# Nanobody mutations against 8-oxo-dGTP diphosphatase

The target is 8-oxo-dGTP diphosphatase from an unclassified Moorella.

Target sequence: MSTSDTQNPKPPTLVTAGVIFNEGKVLIAQRKKGDRLAGKWEFPGGKVEPKEKPKDCLIRELKEELGIEVEVIDIFHAFTYQYPWGKMQFIAYLARLTPASREPEAIECEDYRWVPIKDLPEYDFVPADWEIVGELLKLIAIH

Starting nanobody, numbered sequentially like the target: EVQLVESGGGLVQAGGSLRLSCVASGISLKDNALAWYRQPPGNERDWVATIIDGVANYADSVKGRFTVSRDNAKNTLYLQMNSLEPEDTATYYCWDFNERIWGQGTLVTVSS

The two are predicted to dock like this:
Amino acid sequence: MSTSDTQNPKPPTLVTAGVIFNEGKVLIAQRKKGDRLAGKWEFPGGKVEPKEKPKDCLIRELKEELGIEVEVIDIFHAFTYQYPWGKMQFIAYLARLTPASREPEAIECEDYRWVPIKDLPEYDFVPADWEIVGELLKLIAIH
Amino acid sequence: EVQLVESGGGLVQAGGSLRLSCVASGISLKDNALAWYRQPPGNERDWVATIIDGVANYADSVKGRFTVSRDNAKNTLYLQMNSLEPEDTATYYCWDFNERIWGQGTLVTVSS
């Protein structure tokens, strides 16, 4: 591998998202004023830092953004999305609050909500997260 | 120093199979988020498969035909490619999300 990046495409950014269930509802968060895509909704998470494991990234981001503690259960969905500012590799984890977790607070987001899957299409999600919404909707369409 | 080396590419007829290897040196692949990408001639690198926390995920175009796996004892990532189609022709790269490095690639050519 060359130490120069002049001939290589921009590497994909690994981004985690949490699909967190509590009593049949899933947690979503609203991006705060000043952020890219401000005011849109997302499944909370963030970019994996160098040398950081993806599960640890999700746990860290959820504590920072919402003050919650989670247990990661499994991978829910993985996909790529091309934004104008870069290609993103998403990993959406299925997770749940630990017994020790407090209730969410809007620390680094504008708002949060617990939403039944069927109601998710009523929210204005960031473009990439519609992929996660679609996968969730498939769960209730089968049953 | 950290290095990923892909091998196993070659010319194969449509419907055939190949197994690609990606051997790491200077790092352990255990517990890392790893992926295969491919670059068809004249195109950008596209995602093929990811293995994270022991769970594999695939692009729709290869699902059911390709299998990613890891052998921690050999420090090697594999891509088993079955039922190959001409559209699978590409240079295949392994990627380590934790170390943010590419291998040099291995060319797969699928003839009709």
């Amino acid at each position: 591998m060359s130490t120069s990046d002049t001939q290589n495409p921009k590497p994909p950014t690994l981004v985690t998202a949490g699909v967190i269930f509590n009593e049949g509802k899933v947690l979503i968060a609203q991006r705060k004023k000043g952020d890219r895509l401000a005011g849109k909704w997302e499944f909370p998470g963030g970019k994996v830092e160098p040398k950081e494991k993806p599960k640890d990234c999700l746990i860290r981001e959820l504590k920072e953004e919402l003050g919650i503690e989670v247990e990661v259960i499994d991978i829910f969905h993985a996909f790529t999305y091309q934004y104008p500012w870069g290609k993103m590799q998403f990993i959406a984890y299925l997770a749940r609050l630990t017994p020790a977790s407090r209730e969410p607070e809007a620390i680094e987001c504008e708002d949060y909500r617990w939403v039944p899957i069927k109601d998710l299409p009523e929210y204005d999600f960031v473009p990439a997260d519609w992929e996660i919404v679609g996968e969730l909707l498939k769960l209730i369409a089968i049953h | 120093e950290v290095q990923l080396v892909e091998s196993g590419g070659g010319l194969v007829q449509a419907g055939g199979s190949l197994r690609l290897s990606c051997v790491a040196s200077g790092i352990s692949l255990k517990d890392n988020a790893l992926a295969w990408y491919r670059q068809p001639p004249g195109n950008e690198r596209d995602w093929v498969a990811t293995i994270i926390d022991g769970v594999a995920n695939y692009a729709d175009s290869v699902k059911g035909r390709f299998t990613v796996s890891r052998d921690n004892a050999k420090n090697t990532l594999y891509l088993q490619m079955n039922s190959l189609e001409p559209e699978d022709t590409a240079t295949y790269y392994c990627w380590d999300f934790n170390e943010r490095i590419w291998g040099q690639g291995t060319l797969v050519t699928v003839s009709s």

Nothing here has been measured in an assay: all structures and effects on binding are model predictions.

## Mutant 1

The nanobody takes two mutations, isoleucine 52 to tyrosine and asparagine 98 to threonine. Ile52 in CDR2 rests against target Pro54, Ile75 and Ile91, while Asn98 in CDR3 hydrogen-bonds to the target's Glu52 backbone. Does this mutant lose predicted affinity?

Yes, a great deal, and the starting nanobody remains the working design. No reliable pose emerges, and either mutation could be responsible.

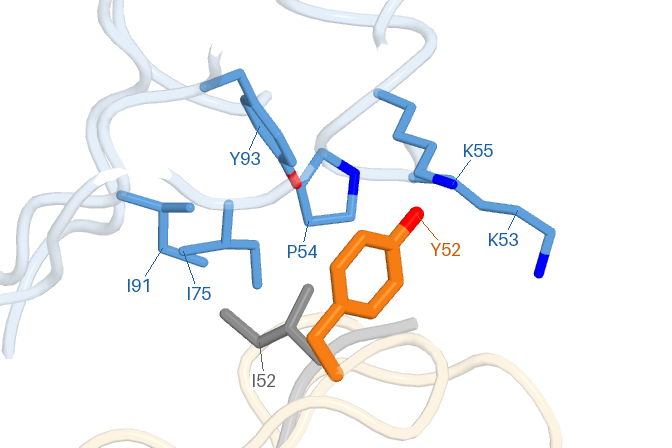
Isoleucine 52 to tyrosine near target Lys53, Pro54, Lys55, Ile75, Ile91 and Tyr93, with the old side chain gray, the new orange and the target's residues blue. The close-ups each come from a single predicted structure, whose polar contacts are dashed; the text goes by what most predictions agree on, which may be fewer bonds.

## Mutant 2

Isoleucine 52 to tyrosine now comes alone, at the same hydrophobic patch. Is it true that predicted binding would be unaffected?

No, it drops steeply, again without a dependable pose, and the mutation is set aside. Tyrosine alone is enough for the loss, perhaps because this loop cannot accommodate its ring.

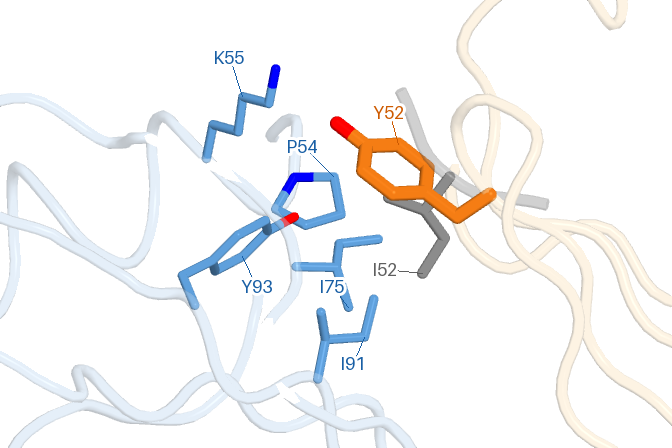
Isoleucine 52 to tyrosine beside target Pro54, Lys55, Ile75, Ile91 and Tyr93.

## Mutant 3

Assume aspartate 31 to glycine, glycine 54 to serine and asparagine 98 to threonine are introduced. Asp31 in CDR1 leans on target Lys53, Gly54 in CDR2 has no lasting contact, and Asn98 bonds to the target's Glu52 backbone. Is binding predicted to drop?

No, it is predicted to rise sharply, and this becomes the working design. Thr98 keeps that bond, lies against target Lys51 and Glu52, and pairs backbones with Lys51. Gly31 only grazes the target, and Ser54 stays clear.

The pose shifts: nanobody Lys30 gains a backbone hydrogen bond to target Lys53, Thr50 replaces Tyr37 in bonding to target Gln89, and Asp53 reaches target Ile75. Framework Arg45 loses its bond to target Lys87, and Trp47 leaves target Ala78. A closer fit along the target's Lys51–Lys53 loop may explain the gain, but no single mutation can be credited.

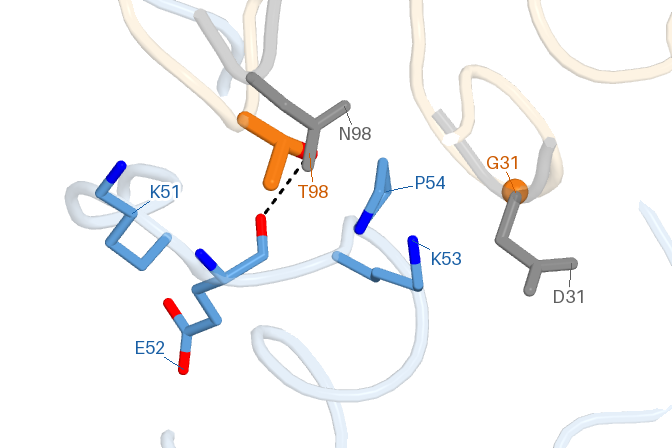
Asparagine 98 to threonine and aspartate 31 to glycine, with target Lys51, Glu52, Lys53 and Pro54.

## Mutant 4

The mutations are glycine 31 to aspartate, aspartate 53 to glutamate and serine 54 to glycine. Gly31 brushes target Lys53 and Pro54, Asp53 in CDR2 touches target Ile75, and Ser54 has no stable partner. Is the set predicted to be favourable or unfavourable?

Strongly unfavourable, so the working design stands. Glu53 forms a salt bridge with target Lys55 and a hydrogen bond to Tyr93, but nanobody Lys30 loses its bond to target Lys53, and Thr98 lets go of target Glu52. Those losses may outweigh the new charge pair.

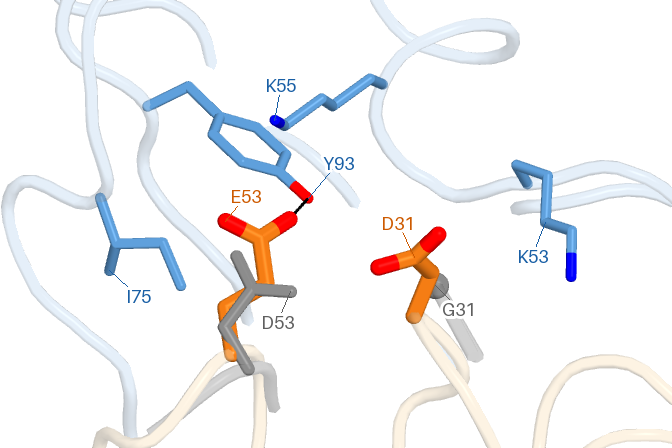
Aspartate 53 to glutamate and glycine 31 to aspartate, with target Lys53, Lys55, Ile75 and Tyr93.

## Mutant 5

Next come asparagine 32 to tyrosine, phenylalanine 97 to leucine and arginine 100 to tryptophan. Asn32 in CDR1 hydrogen-bonds to target Lys53. In CDR3, Phe97 covers target Pro12, Thr13, Leu14 and Gln89, while Arg100 touches target Pro50 and bonds to the Val48 backbone. Should we worry about wrecking binding?

Yes, it is predicted to worsen greatly, and none is kept. The pose is uncertain; leucine may cover too little of the ring's patch, though the other mutations could matter as much.

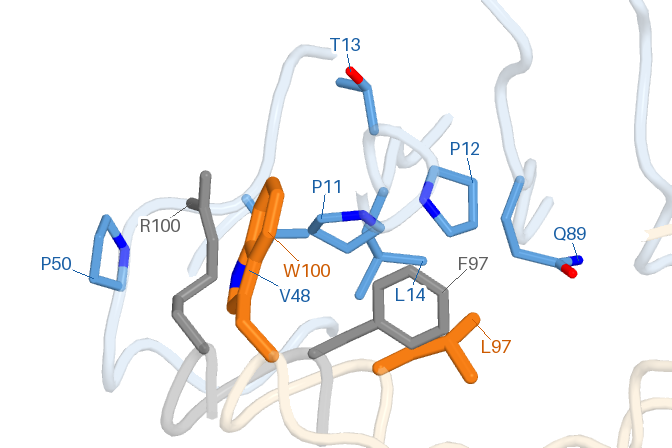
Phenylalanine 97 to leucine and arginine 100 to tryptophan, with target Pro11, Pro12, Thr13, Leu14, Val48, Pro50 and Gln89.

## Mutant 6

Isoleucine 52 to tyrosine is made in the current working design, where Ile52 contacts target Ile75 and Ile91. Does the mutant lose predicted affinity?

Yes, heavily, and it is discarded. The model finds no convincing placement, which suggests that the mutations carried from mutant 3 do not make room for the ring.

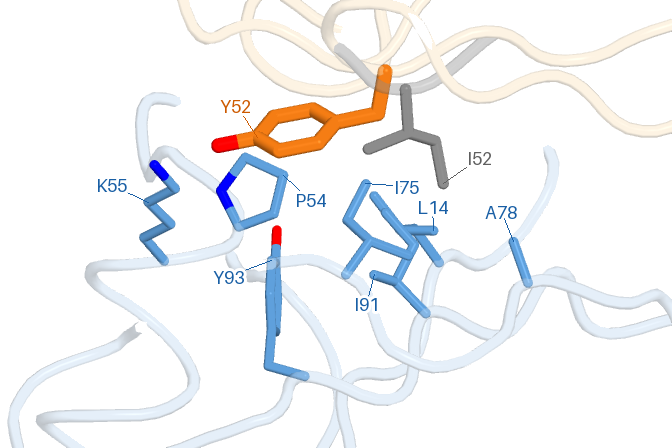
Isoleucine 52 to tyrosine among target Leu14, Pro54, Lys55, Ile75, Ala78, Ile91 and Tyr93.

## Mutant 7

CDR1 receives serine 28 to threonine and glycine 31 to aspartate. Ser28 has no regular contact, and Gly31 skims target Lys53 and Pro54. Would predicted binding be unaffected?

No, it falls a long way, and neither is retained. Both new residues only graze the target, and nanobody Phe97 loses target Thr13. These small changes hardly explain the drop, although the return of Asp31 is shared with mutant 4.

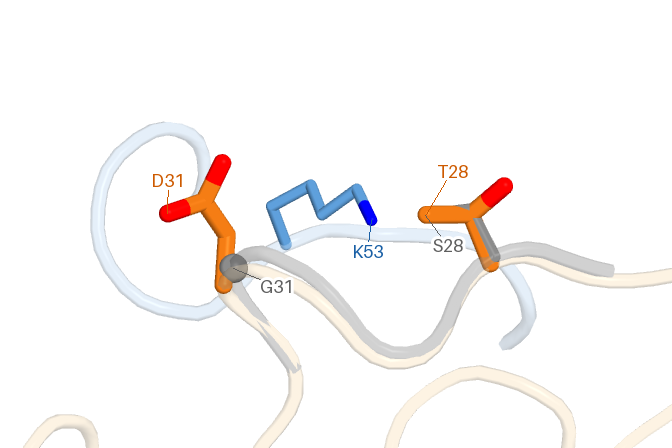
Glycine 31 to aspartate and serine 28 to threonine, with target Lys53.

## Mutant 8

Suppose we introduce glycine 31 to tyrosine, asparagine 32 to glutamate and phenylalanine 97 to lysine. Gly31 and Asn32 face target Lys53, and Phe97 lies on the target's Pro12–Leu14 stretch and Gln89. Is binding predicted to drop?

Yes, severely, so the working design is unchanged. With no trustworthy pose, one plausible cause is placing lysine's charge on a largely nonpolar patch.

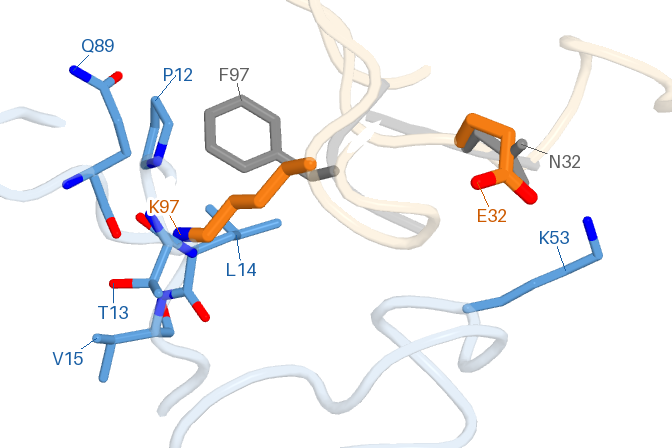
Phenylalanine 97 to lysine and asparagine 32 to glutamate, overlaid on the earlier design's pose, with target Pro12, Thr13, Leu14, Val15, Lys53 and Gln89.

## Mutant 9

The only mutation is leucine 29 to isoleucine, at a CDR1 position with no persistent target contact. Is it favourable or unfavourable for predicted binding?

Favourable, and it joins the working design. Ile29 makes no lasting contact either, so the interface offers no explanation. Its branched side chain might help shape CDR1 from within.

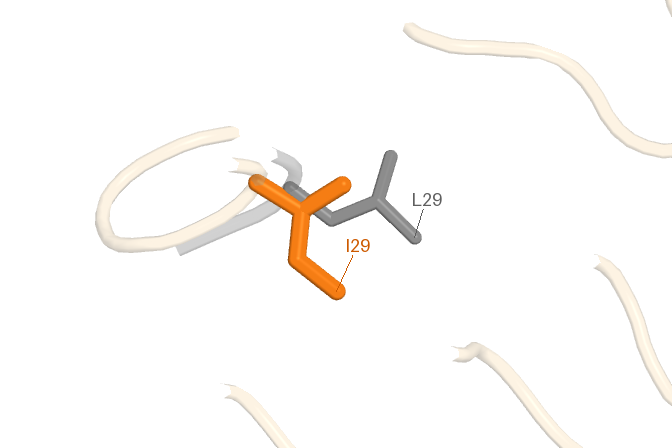
Leucine 29 to isoleucine, with no target residue near enough to draw.

## Mutant 10

Here alanine 33 to methionine accompanies threonine 98 to glutamate. Ala33 in CDR1 just reaches target Leu14 and Pro54, while Thr98 holds target Lys51 and Glu52. Is there reason to fear for binding?

Yes, the prediction is much worse, and both are dropped. The nanobody has no dependable pose. Methionine may crowd the interface, or glutamate may fit poorly beside the target's own Glu52.

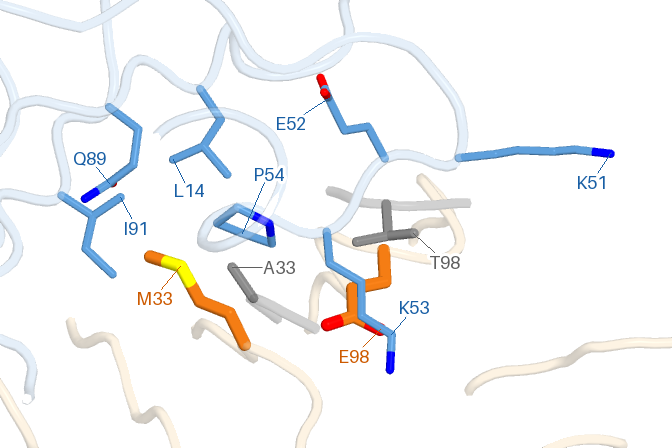
Threonine 98 to glutamate and alanine 33 to methionine, with target Leu14, Lys51, Glu52, Lys53, Pro54, Gln89 and Ile91.

## Mutant 11

Isoleucine 52 to valine is paired with threonine 98 to valine. Ile52 touches target Ile75 and Ile91, and Thr98 packs against and hydrogen-bonds to target Lys51 and Glu52. Does this mutant lose predicted affinity?

Yes, by a wide margin, and it is not kept. Both valines retain the packing partners, but the bond to the target's Glu52 backbone disappears. Valine has threonine's shape without its hydroxyl, which probably matters, though the shorter Val52 may contribute.

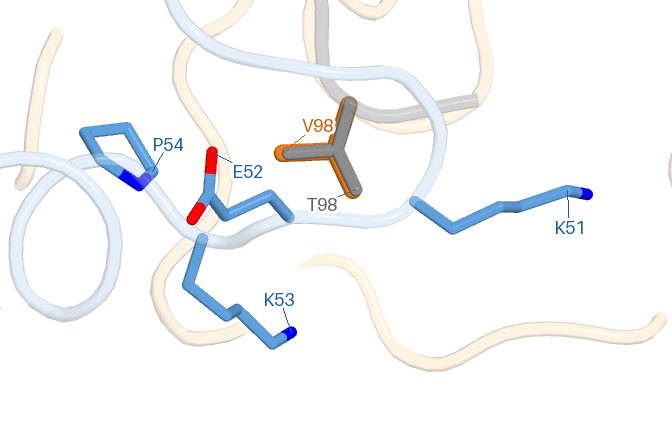
Threonine 98 to valine beside target Lys51, Glu52, Lys53 and Pro54.

## Mutant 12

Now take alanine 33 to leucine and threonine 98 to lysine. Ala33 sits lightly against target Leu14 and Pro54, and Thr98 against target Lys51 and Glu52. Would this leave predicted binding unaffected?

No, it drops sharply, no clear pose is found, and the working design stays. Mutant 10 places the opposite charge at 98 and fares similarly, so bulk at either position is a likelier problem than the sign of the charge.

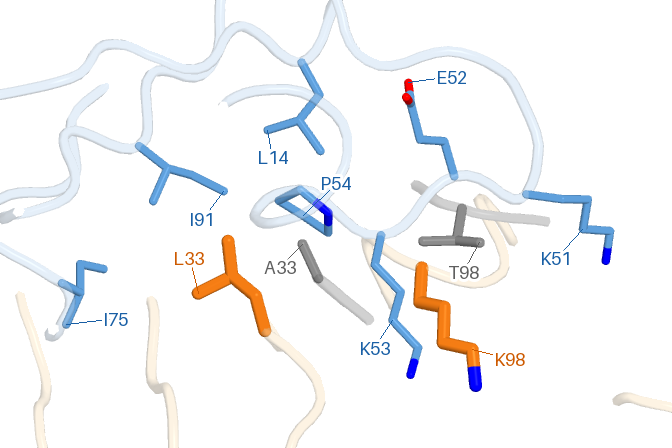
Threonine 98 to lysine and alanine 33 to leucine, with target Leu14, Lys51, Glu52, Lys53, Pro54, Ile75 and Ile91.

## Mutant 13

Assume aspartate 53 to methionine and phenylalanine 97 to leucine. In the current model, Asp53 touches target Ile75 and forms a salt bridge with Lys55, while Phe97 covers target Pro12–Leu14 and Gln89. Is binding predicted to drop?

Yes, greatly, and neither goes forward. The pose is unresolved, but methionine cannot form the salt bridge and leucine lacks the broad aromatic face, so either could be costly.

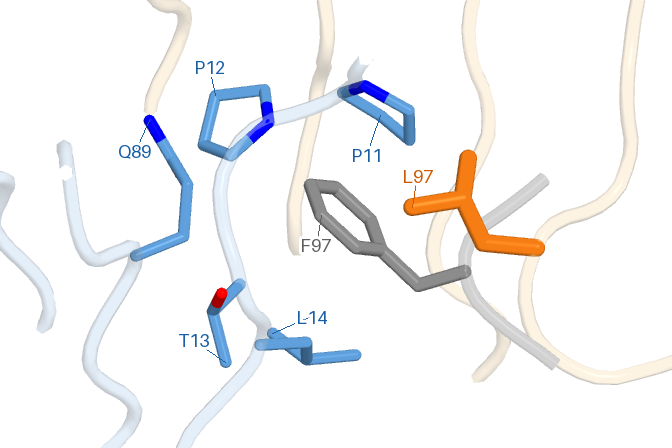
Phenylalanine 97 to leucine near target Pro11, Pro12, Thr13, Leu14 and Gln89.

## Mutant 14

CDR2 receives isoleucine 52 to tyrosine and alanine 56 to glycine. Ile52 rests on target Ile75 and Ile91, and Ala56 has no consistent contact. Is the pair predicted to be favourable or unfavourable?

Favourable, and both enter the working design. Tyr52 lies against target Leu14, Ala78 and Ile91, and nanobody Asn57 also reaches Ala78. Glycine may give the loop the freedom to seat a ring that fits poorly in mutants 1, 2 and 6. Ile29 is also new since those mutants, so Gly56 is not isolated as the cause.

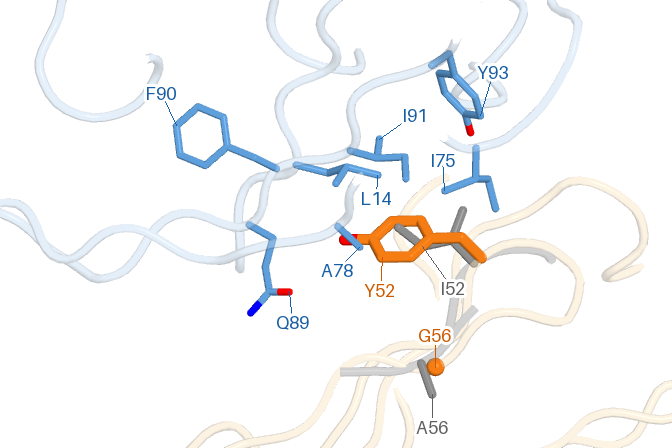
Isoleucine 52 to tyrosine and alanine 56 to glycine, with target Leu14, Ile75, Ala78, Gln89, Phe90, Ile91 and Tyr93.

## Mutant 15

The mutations are glycine 31 to histidine, threonine 50 to asparagine and arginine 100 to tyrosine. Gly31 brushes target Lys53 and Pro54, Thr50 in CDR2 hydrogen-bonds to target Gln89, and Arg100 touches target Pro50. Should we worry about binding?

Yes, it is predicted to suffer badly, and the set is discarded. His31 meets target Lys53, and Tyr100 spreads over target Pro11 and Val48–Pro50, bonding to the Val48 backbone. However, Asn50 only grazes target Gln89, nanobody Lys30 loses its bond to target Lys53, and Phe97 leaves target Thr13. The added packing apparently cannot repay those losses.

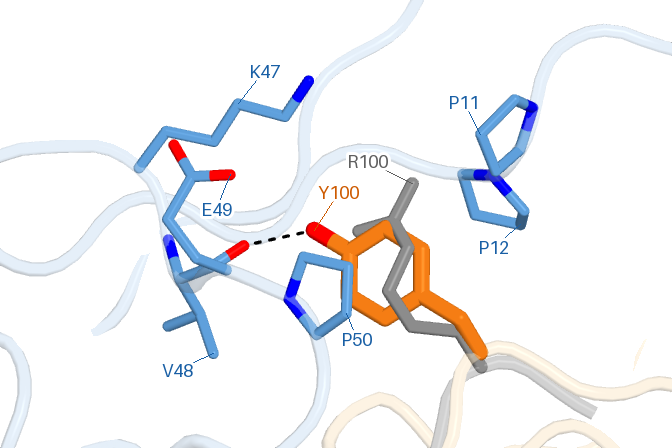
Arginine 100 to tyrosine, with target Pro11, Pro12, Lys47, Val48, Glu49 and Pro50.

## What this target wants

The best design is mutant 14, which carries Ile29, Gly31, Tyr52, Ser54, Gly56 and Thr98. It has a confidently modelled interface and is predicted to bind far better than the start.

Final sequence: EVQLVESGGGLVQAGGSLRLSCVASGISIKGNALAWYRQPPGNERDWVATIYDSVGNYADSVKGRFTVSRDNAKNTLYLQMNSLEPEDTATYYCWDFTERIWGQGTLVTVSS

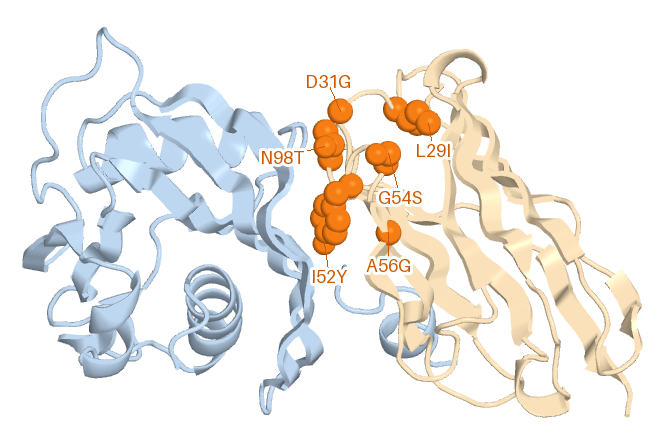
The final complex, with the target pale blue, the nanobody pale orange and side chains that differ from the start as orange spheres.

The predictions favour aromatic cover for the target's Pro11–Leu14 stretch, supplied by nanobody Phe97 with Tyr37, Trp95 and Trp102. Target Leu14, Ala78 and Ile91 suit Tyr52, but only in the design that also has Gly56 and Ile29.

Along the target's Lys51–Lys53 loop, they favour close hydrogen bonding from a small polar Thr98, the Lys30 backbone and Asn32, with glycine at 31. Nanobody Asp53 and Glu99 pair with target Lys55 and Lys51, while Thr50 bonds to target Gln89.

They argue against enlarging nanobody positions 31 or 33, replacing Phe97, or putting a charged or nonpolar residue at 98, although these mutations always appear alongside others. They also discourage gaining new contacts at the expense of the existing hydrogen bonds to the target's loop.